Antibody binding to a HicB family antitoxin

The target is a bacterial HicB family antitoxin from a type II toxin-antitoxin system, or possibly one domain of it.

Target sequence: MNTLTYKGYCGRFAYDPEADIFHGQVLHLADMITFQGRSIDALKQALADSVEDYLEFCAEEGKTPEKPYSGRFNVRLSPKVHQRIALEAARDGVSLNTWVAQALSKAVARHP

The site combines a helical surface rich in acidic and aromatic residues with neighbouring strands and loops. The binder is an antibody Fv.

Starting sequences: VH: QVQLQESGPGLVKPSQTLSLTCSFSGFSISSSSSIEGWIRQPSGKGLEWLAYILGRVLTYYNPSLKSRLTISKDTSKNQVSLKITSVTAADTAVYFCARYRGFRKAYWGQGTLVTVSS VL: DIQMTQSTSSLSASVGDRVTITCRASQRINGALAWYQQKPGKAVKLLIYYASSLQSGVPSRFSGSGSGTDYTLTISSLQQEDFATYFCQQLYTYPFTFGQGTKLEIK

Predicted structure:
């Protein structure tokens, strides 16, 4: 997945062959934040510029900026898997939440 | 305070090139996220978008006038310009410049009347 | 391009009436819609941005609502100075297109 990050905002980008330019959009916001550039360095700067402009706009209008990820979400697991990870957490001496957070952190570290 | 001011010739003869300039104060147009454009309104008629410039590299032109329009940006003067070649009486209108804060809000100049007449 | 349609081109009402002006987009625009007022010979005045946010200095009798493709501007108690033409504009995707306008005439 072609992504860039700035101040916790994650943008996805793709090449636009008609315009001969990379176009990107920040994920998981109701507000539209886009960025474009002809190189990866230009694209990183464009993401930063667009996020900073969004933050400035929010400050000027007295609005709280959206945060794209809270760090909280719900999962639905089979009862068998739920029991197994609860036992693993108990074996490790941590809460179920801590065990799951550590396991997910390890899993995402394996993806380039 | 954000301000936009159009400057134009007032009167232009048919077949000449119409040149307009918008000066911006209270913010810089040099950012790659900066979006500026031009809109016109013939007397008693609706609003017609003409062109946008995004950063310094991406331009959009109204297809009905595309071959006659050029939008450009001078970041050192904090100005955006529009040229319309080969003007006719149909190009008589009030011309507005605009700045867009992303996809949320537009700021408009007060407009400048351009009359195309012999 | 996203076509913006204001189905009513002219509307007559009396001072004190509640007036509603509608605007429809040819596709969903996620609330990226502005309402403008323009009086004859005057500049374009922003009333509402992002579908429902009231611009500073605009009287509270003006309000905006809607979602998806259907948006409205409401004047809760029409005043004599509200005689004008009202335009919508989508700001969702390029080009940022306009409705044709609704002329409000006060009886």
């Amino acid at each position: 997945m072609n992504t860039l990050t700035y101040k916790g905002y994650c943008g996805r980008f793709a090449y636009d062959p008609e315009a001969d330019i990379f176009h990107g959009q920040v994920l998981h916001l109701a507000d539209m934040i886009t960025f474009q550039g002809r190189s990866i360095d230009a694209l990183k700067q464009a993401l930063a510029d667009s996020v900073e402009d969004y933050l400035e706009f929010c400050a000027e209008e007295g609005k709280t900026p959206e945060k794209p990820y809270s760090g909280r979400f719900n999962v639905r697991l089979s009862p068998k898997v739920h029991q197994r990870i609860a036992l693993e957490a108990a074996r490790d001496g941590v809460s179920l939440n801590t065990w799951v957070a550590q396991a997910l952190s390890k899993a995402v570290a394996r993806h380039p | 305070q954000v301000q936009l001011q159009e400057s134009g010739p007032g009167l232009v003869k048919p077949s000449q090139t119409l040149s307009l300039t918008c000066s911006f104060s209270g913010f810089s147009i040099s950012s790659s996220s900066s979006i500026e454009g031009w809109i016109r309104q013939p007397s008693g008629k609706g609003l017609e978008w003409l062109a946008y410039i995004l950063g310094r590299v991406l331009t959009y032109y109204n297809p009905s006038l595309k071959s006659r329009l050029t939008i450009s940006k001078d970041t050192s003067k904090n100005q955006v310009s529009l040229k319309i070649t080969s003007v006719t009486a149909a190009d008589t209108a009030v011309y507005f410049c605009a700045r867009y804060r992303g996809f949320r809000k537009a700021y408009w100049g007060q407009g400048t009347l351009v009359t195309v007449s012999s | 391009d996203i076509q913006m349609t204001q189905s009513t081109s002219s509307l007559s009402a009396s001072v004190g009436d509640r007036v509603t002006i509608t605007c429809r987009a040819s596709q969903r625009i996620n609330g990226a819609l502005a309402w403008y007022q323009q009086k004859p010979g005057k500049a374009v005045k922003l009333l509402i941005y992002y579908a429902s946010s009231l611009q500073s200095g605009v009287p509270s009798r003006f309000s905006g609502s809607g979602s998806g493709t259907d948006y409205t501007l409401t004047i809760s108690s029409l005043q004599q100075e509200d005689f004008a033409t009202y335009f919508c504009q989508q700001l969702y995707t390029y080009p940022f297109t306009f409705g044709q306008g609704t002329k409000l005439e006060i009886k």

Heavy- and light-chain residues carry the prefixes H: and L:, and target residues have none. Numbering is sequential along each chain. All structures here, and all gains or losses in binding, are computational estimates rather than measurements. Each mutant is made from, and compared with, the parent sequence, the best design so far.

1. H:V57Y/H:L58H puts rings at two CDR-H2 positions, where valine grazes Ile21 and Arg38 and leucine grazes His23. The mutant is predicted to bind much worse. It cannot be placed reliably on the target, so crowding by the rings is only a guess.

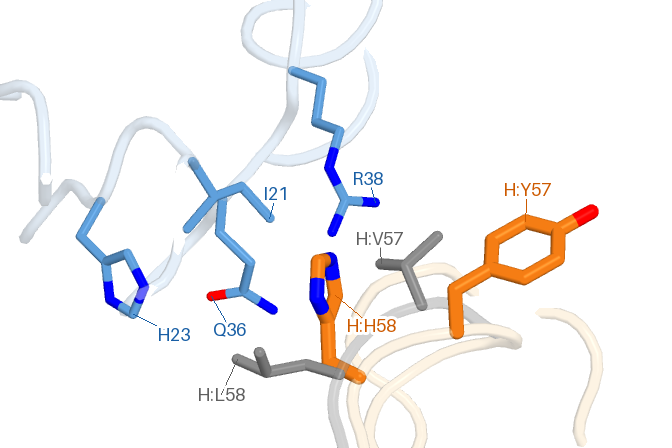
H:V57Y/H:L58H overlaid on the parent pose near Ile21, His23, Gln36 and Arg38, with old side chains gray, new ones orange and target residues blue. The close-ups each come from a single predicted structure, whose polar contacts are dashed; some don't hold up in repeat predictions, and the text doesn't count them.

2. H:Y60N/H:F103I replaces a CDR-H2 tyrosine that skims His23 and a CDR-H3 phenylalanine resting on Met32 and Thr34. Predicted binding is far weaker. No dependable complex emerges, though losing either aromatic ring could be responsible.

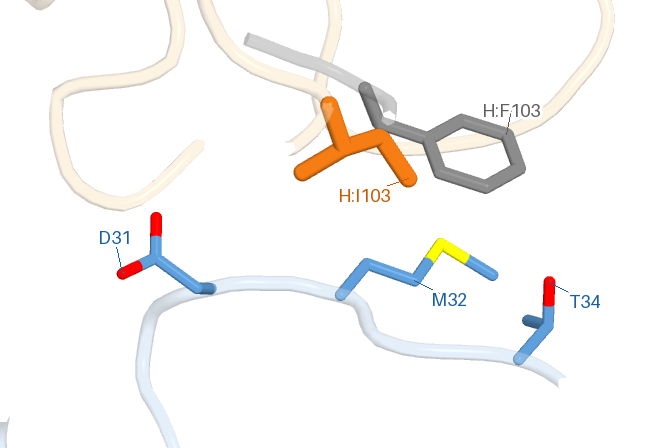
H:F103I beside Asp31, Met32 and Thr34.

3. H:G102H/H:F103Y changes the same phenylalanine and the adjacent glycine, which hardly reaches Asp53. This mutant is expected to be a much stronger binder and becomes the parent sequence. H:His102 hydrogen-bonds to Asp31, Asp53 and the Tyr54 backbone, and lies against Tyr54 and Phe57. H:Tyr103 nestles among Ala30, Asp31, Tyr54, Phe57 and Glu66, hydrogen-bonding to Tyr54, Glu66 and, through its backbone, Asp31. Polar rings probably suit this patch because they can meet both its aromatic faces and its carboxylates, although the two contributions are not separated.

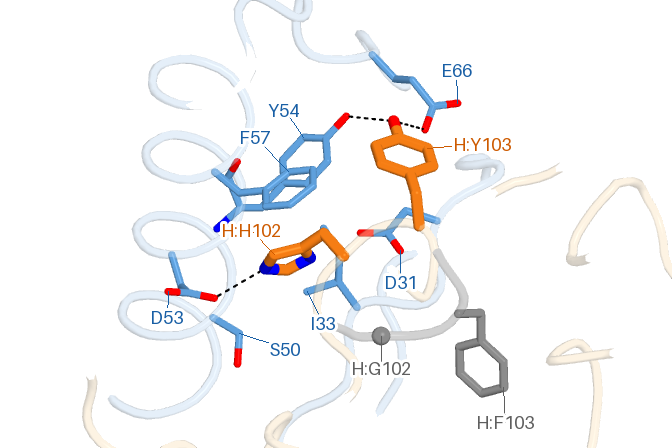
H:G102H/H:F103Y among Asp31, Asp53, Tyr54, Phe57 and Glu66, with the old binder overlaid on the new pose.

4. H:R101Y/H:H102S removes that histidine and a CDR-H3 arginine that forms salt bridges with Asp53 and Glu60 and leans on Phe57. Predicted binding is much weaker. The mutant's placement is uncertain, but tyrosine lacks the charge and serine is probably too short to replace the ring.

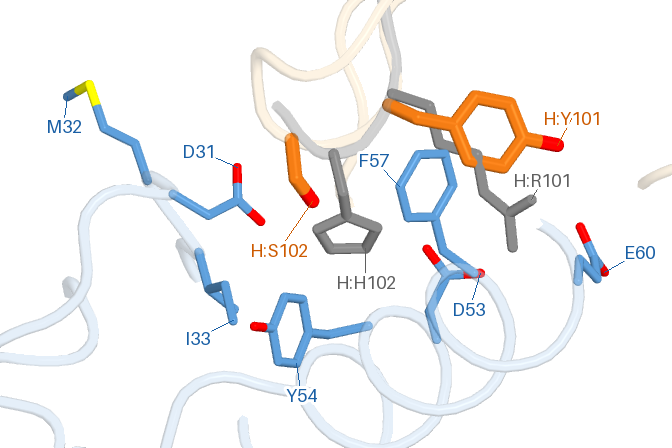
H:R101Y/H:H102S overlaid on the parent pose near Asp31, Asp53, Phe57 and Glu60.

5. H:H102N/H:K105M replaces the histidine linking Asp31 and Asp53, plus a CDR-H3 lysine that contacts Phe57 and pairs with Glu61. A far weaker binder is expected, and no trustworthy pose results. Asparagine remains polar and methionine remains long, which suggests that the ring, the charge or both matter.

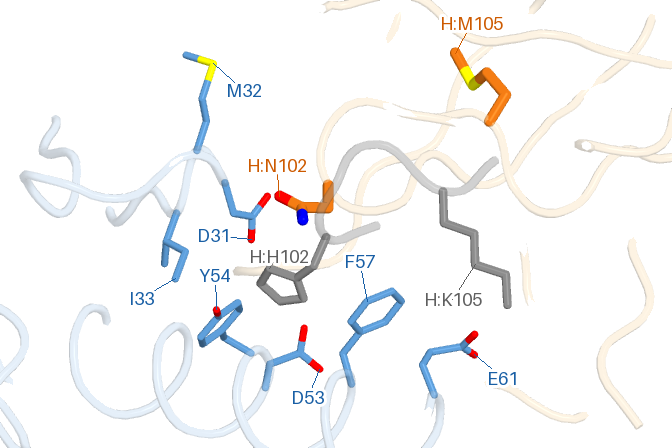
H:H102N/H:K105M overlaid on the parent pose near Asp31, Asp53, Phe57 and Glu61.

6. H:S32I/H:Y103L alters a CDR-H1 serine that touches Phe35 and bonds to the Gln36 backbone, and the tyrosine bonded to Tyr54 and Glu66. The pair is predicted to bind much worse. H:Ile32 meets Ala46 instead, while H:Leu103 keeps the backbone bond to Asp31 and contacts Phe57 and Lys63. Neither side chain can hydrogen-bond, and H:His102 also loses its bonds to Asp31 and Tyr54, so a depleted polar network is the likely cause.

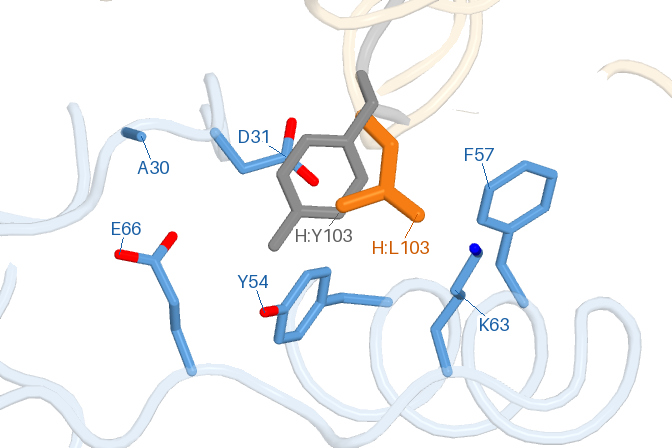
H:Y103L among Asp31, Tyr54, Phe57, Lys63 and Glu66.

7. H:L58T/H:K105Y exchanges the leucine, which now lies against His23 and Gln36, and the lysine paired with Glu61. Predicted binding is far weaker. Without a reliable structure, reduced packing and a missing salt bridge both remain plausible reasons.

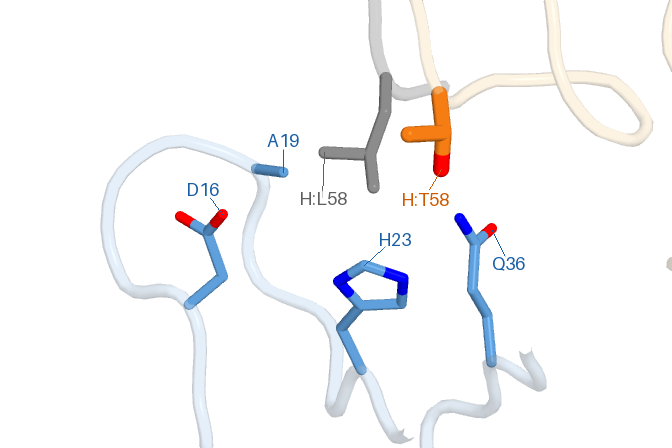
H:L58T overlaid on the parent pose near His23 and Gln36.

8. H:R101V/H:Y103M substitutes nonpolar residues for the arginine bridging Asp53 and Glu60 and the tyrosine bonded to Tyr54 and Glu66. The mutant is expected to be a much weaker binder. Its pose is unresolved, but these acids presumably lose their polar partners.

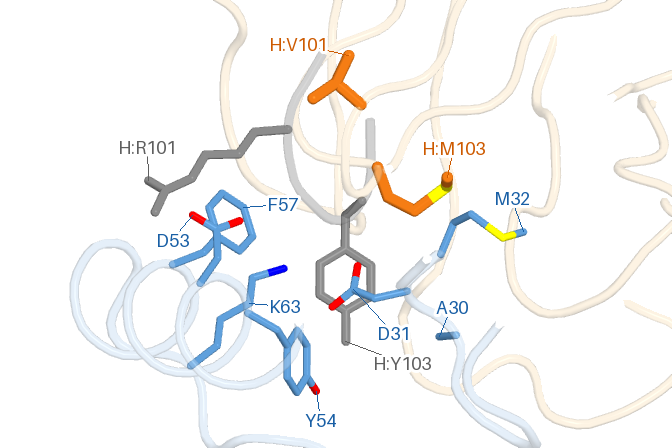
H:R101V/H:Y103M near Asp31, Asp53, Tyr54 and Phe57.

9. H:L54A/L:Y50H changes a CDR-H2 leucine whose backbone bonds to Gln36 and a CDR-L2 tyrosine resting on Ala30. The mutant is predicted to bind better, and both edits enter the parent sequence. H:Ala54 retains the backbone bond, H:Arg56 gains its own to Gln36, and L:His50 only brushes Ala30. The smaller alanine may let the loop settle against the target strand, though neither edit is tested alone.

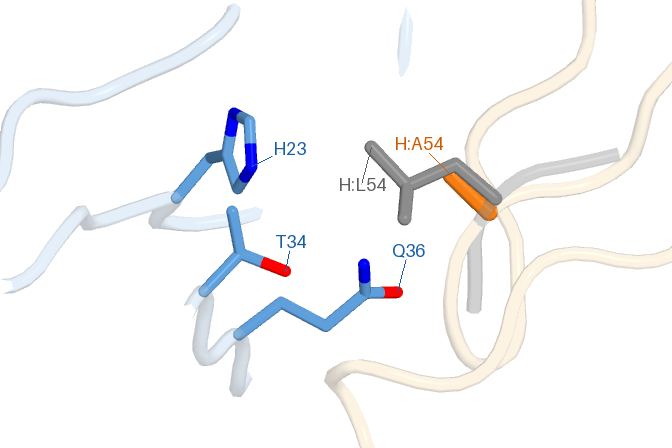
H:L54A beside His23, Thr34 and Gln36.

10. H:S31V/H:R101N replaces a CDR-H1 serine in faint contact with Ser50 and the arginine paired with Asp53 and Glu60. Predicted binding is much weaker, with no credible pose. Short, neutral asparagine probably cannot span the two acids.

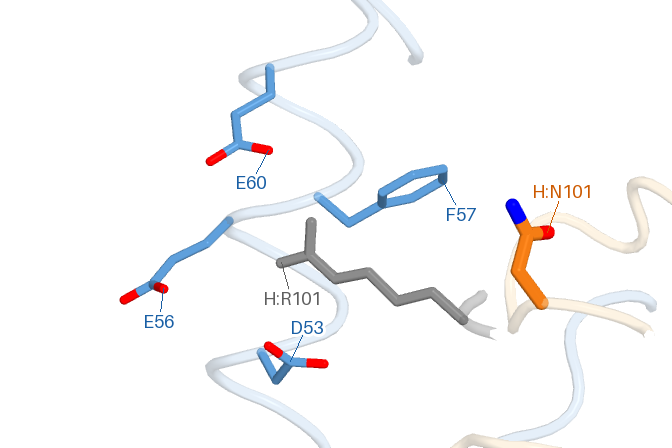
H:R101N near Asp53, Glu56, Phe57 and Glu60.

11. H:S31W/H:R101W puts tryptophan at those same positions, by Ser50 and by Asp53, Phe57 and Glu60. This version is predicted to bind far worse. Its contacts cannot be assigned, but any ring packing with Phe57 seems unable to offset the lost charge or added bulk.

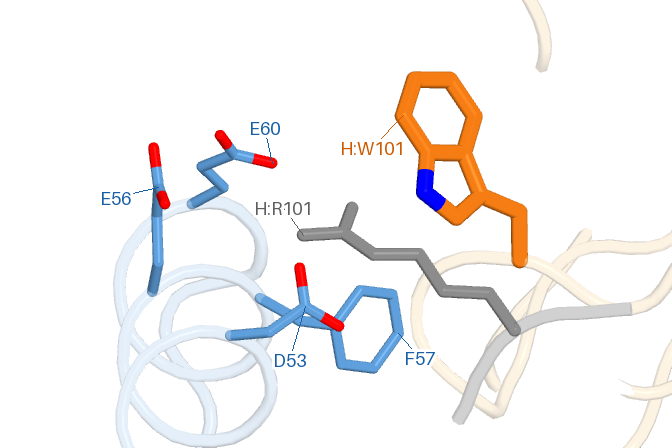
H:R101W near Asp53, Glu56, Phe57 and Glu60.

12. H:Y103F/L:H50Y restores two starting residues, replacing the tyrosine bonded to Tyr54 and Glu66 and the histidine brushing Ala30. A much weaker binder is expected. L:Tyr50 rests on Ala30 again, and H:Phe103 keeps the Asp31 backbone bond and much of the packing, but no longer bonds to Tyr54 or Glu66. Since mutant 3 accommodates L:Tyr50, the missing hydroxyl at H:103 is the likelier cause.

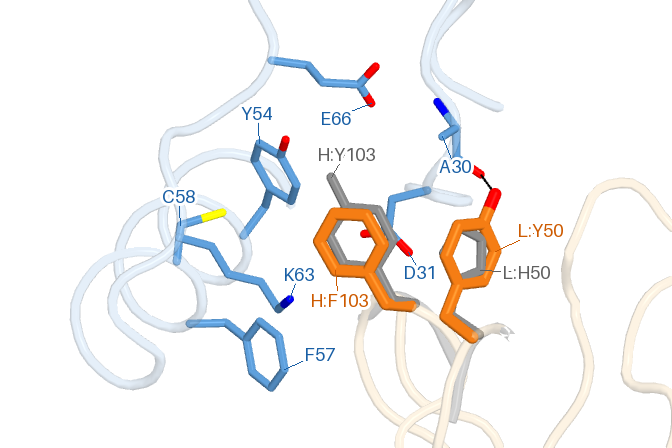
H:Y103F/L:H50Y near Ala30, Asp31, Tyr54, Phe57 and Glu66.

13. H:V57K/L:Y49E introduces charges in place of the valine against Ile21 and a framework tyrosine against Lys63. Predicted binding is far weaker, and the complex is poorly defined. Glutamate might in principle pair with Lys63, but lost ring packing or a charge beside nonpolar Ile21 may cost more.

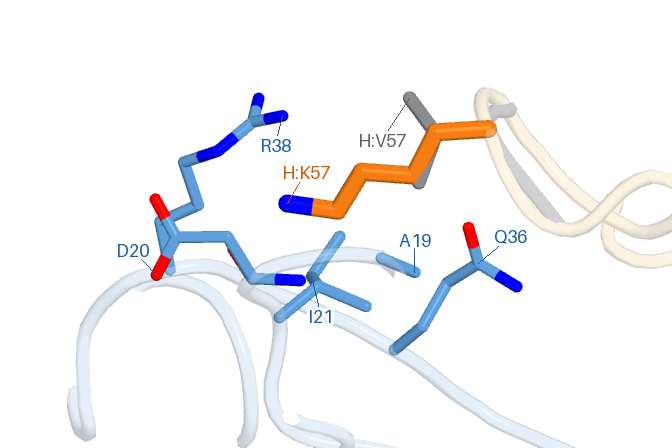
H:V57K overlaid on the parent pose near Asp20, Ile21 and Arg38.

14. H:A54T/H:H102M changes the alanine whose backbone bonds to Gln36 and the histidine linking Asp31, Asp53 and Tyr54. The mutant is predicted to bind much worse and adopts a different pose. H:Thr54 makes no consistent contact, while H:Met102 touches Tyr54 and bonds to Asp53 through its backbone. Methionine apparently cannot reproduce the histidine network, and branched threonine may also disturb CDR-H2.

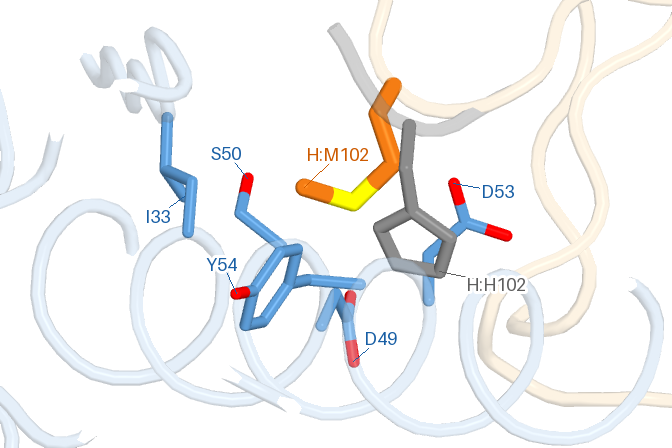
H:H102M near Ile33, Asp53 and Tyr54, with the old binder overlaid on the new pose.

15. H:S33N/H:H102G replaces that histidine and a CDR-H1 serine bonded to Ser50 and the Thr34 backbone. The result is expected to be a far weaker binder. No reliable arrangement is found, but glycine has no side chain to offer the acids, and asparagine may fit poorly in the serine's place.

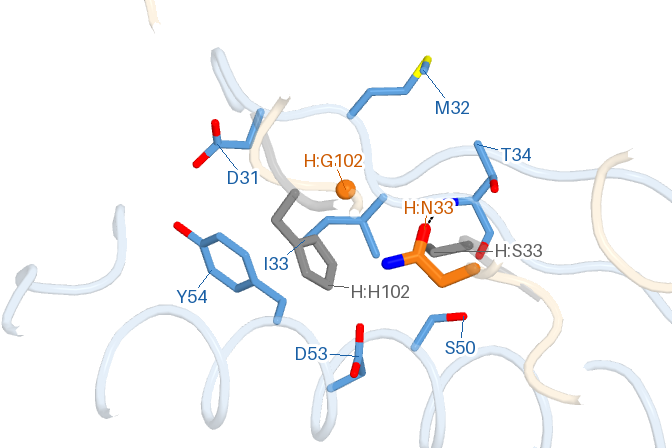
H:S33N/H:H102G near Asp31, Thr34, Ser50 and Asp53.

16. H:G55A/H:R101D edits a CDR-H2 glycine that just reaches Gln36 and the arginine bridging Asp53 and Glu60. Predicted binding is much weaker. The pose is uncertain, though repulsion between aspartate and the acidic helix is a reasonable inference.

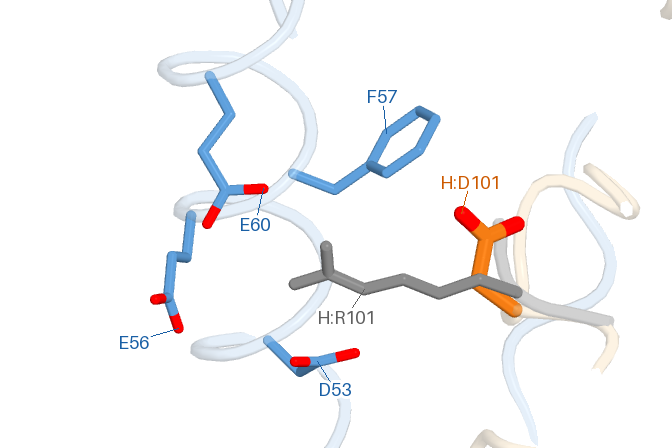
H:R101D overlaid on the parent pose near Asp53, Glu56 and Glu60.

17. H:A54L/H:H102G returns the alanine at Gln36 and the histidine between Asp31 and Asp53 to their starting identities. The mutant is predicted to bind far worse. The pose shifts, with H:Leu54 against Gln36 and H:Gly102 scarcely reaching Asp53. H:Arg56 loses its bond to Gln36 and H:Val57 leaves Ile21. New packing at Ala46, Ser50 and Asp53 apparently cannot repay the losses in both loops.

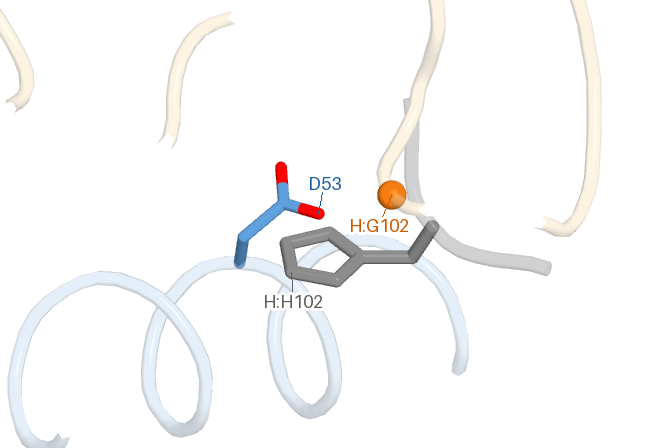
H:H102G beside Asp53, with the old binder overlaid on the new pose.

The best design is mutant 9, carrying H:L54A/H:G102H/H:F103Y/L:Y50H. It is predicted to bind far better than the starting antibody, with moderate confidence in the modelled interface.

Final sequences: VH: QVQLQESGPGLVKPSQTLSLTCSFSGFSISSSSSIEGWIRQPSGKGLEWLAYIAGRVLTYYNPSLKSRLTISKDTSKNQVSLKITSVTAADTAVYFCARYRHYRKAYWGQGTLVTVSS VL: DIQMTQSTSSLSASVGDRVTITCRASQRINGALAWYQQKPGKAVKLLIYHASSLQSGVPSRFSGSGSGTDYTLTISSLQQEDFATYFCQQLYTYPFTFGQGTKLEIK

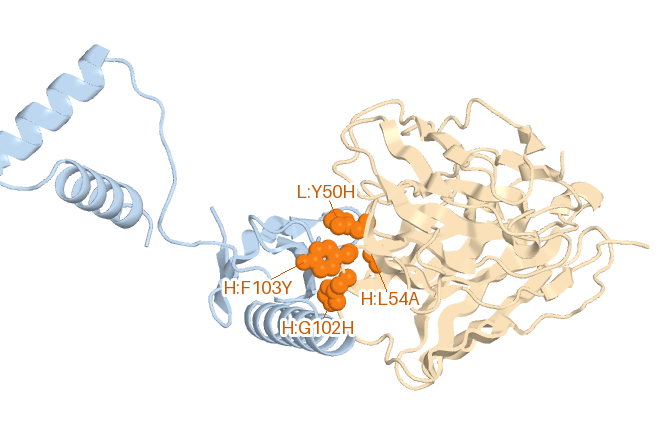
The final complex, with the target pale blue, the binder pale orange and side chains that differ from the start as orange spheres.

The predictions favor a CDR-H3 that combines positive charge with polar rings. H:Arg101 pairs with Asp53 and Glu60, H:Lys105 pairs with Glu61, H:His102 links Asp31 and Asp53, and H:Tyr103 bonds to Tyr54 and Glu66. All of them also lie against Phe57. Along the target strands, the favored design has small polar residues at H:32 and H:33, a compact H:Ala54 with backbone bonding to Gln36, and aliphatic residues at H:57 and H:58 against Ile21 and His23. L:Tyr49 adds packing against Lys63.

Because the edits come in pairs, each single-position preference is an inference. On that footing, the predictions argue against neutralizing or reversing the charges at H:101 and H:105, replacing H:His102, removing the H:Tyr103 hydroxyl, or adding bulk or charge where CDR-H2 meets the target.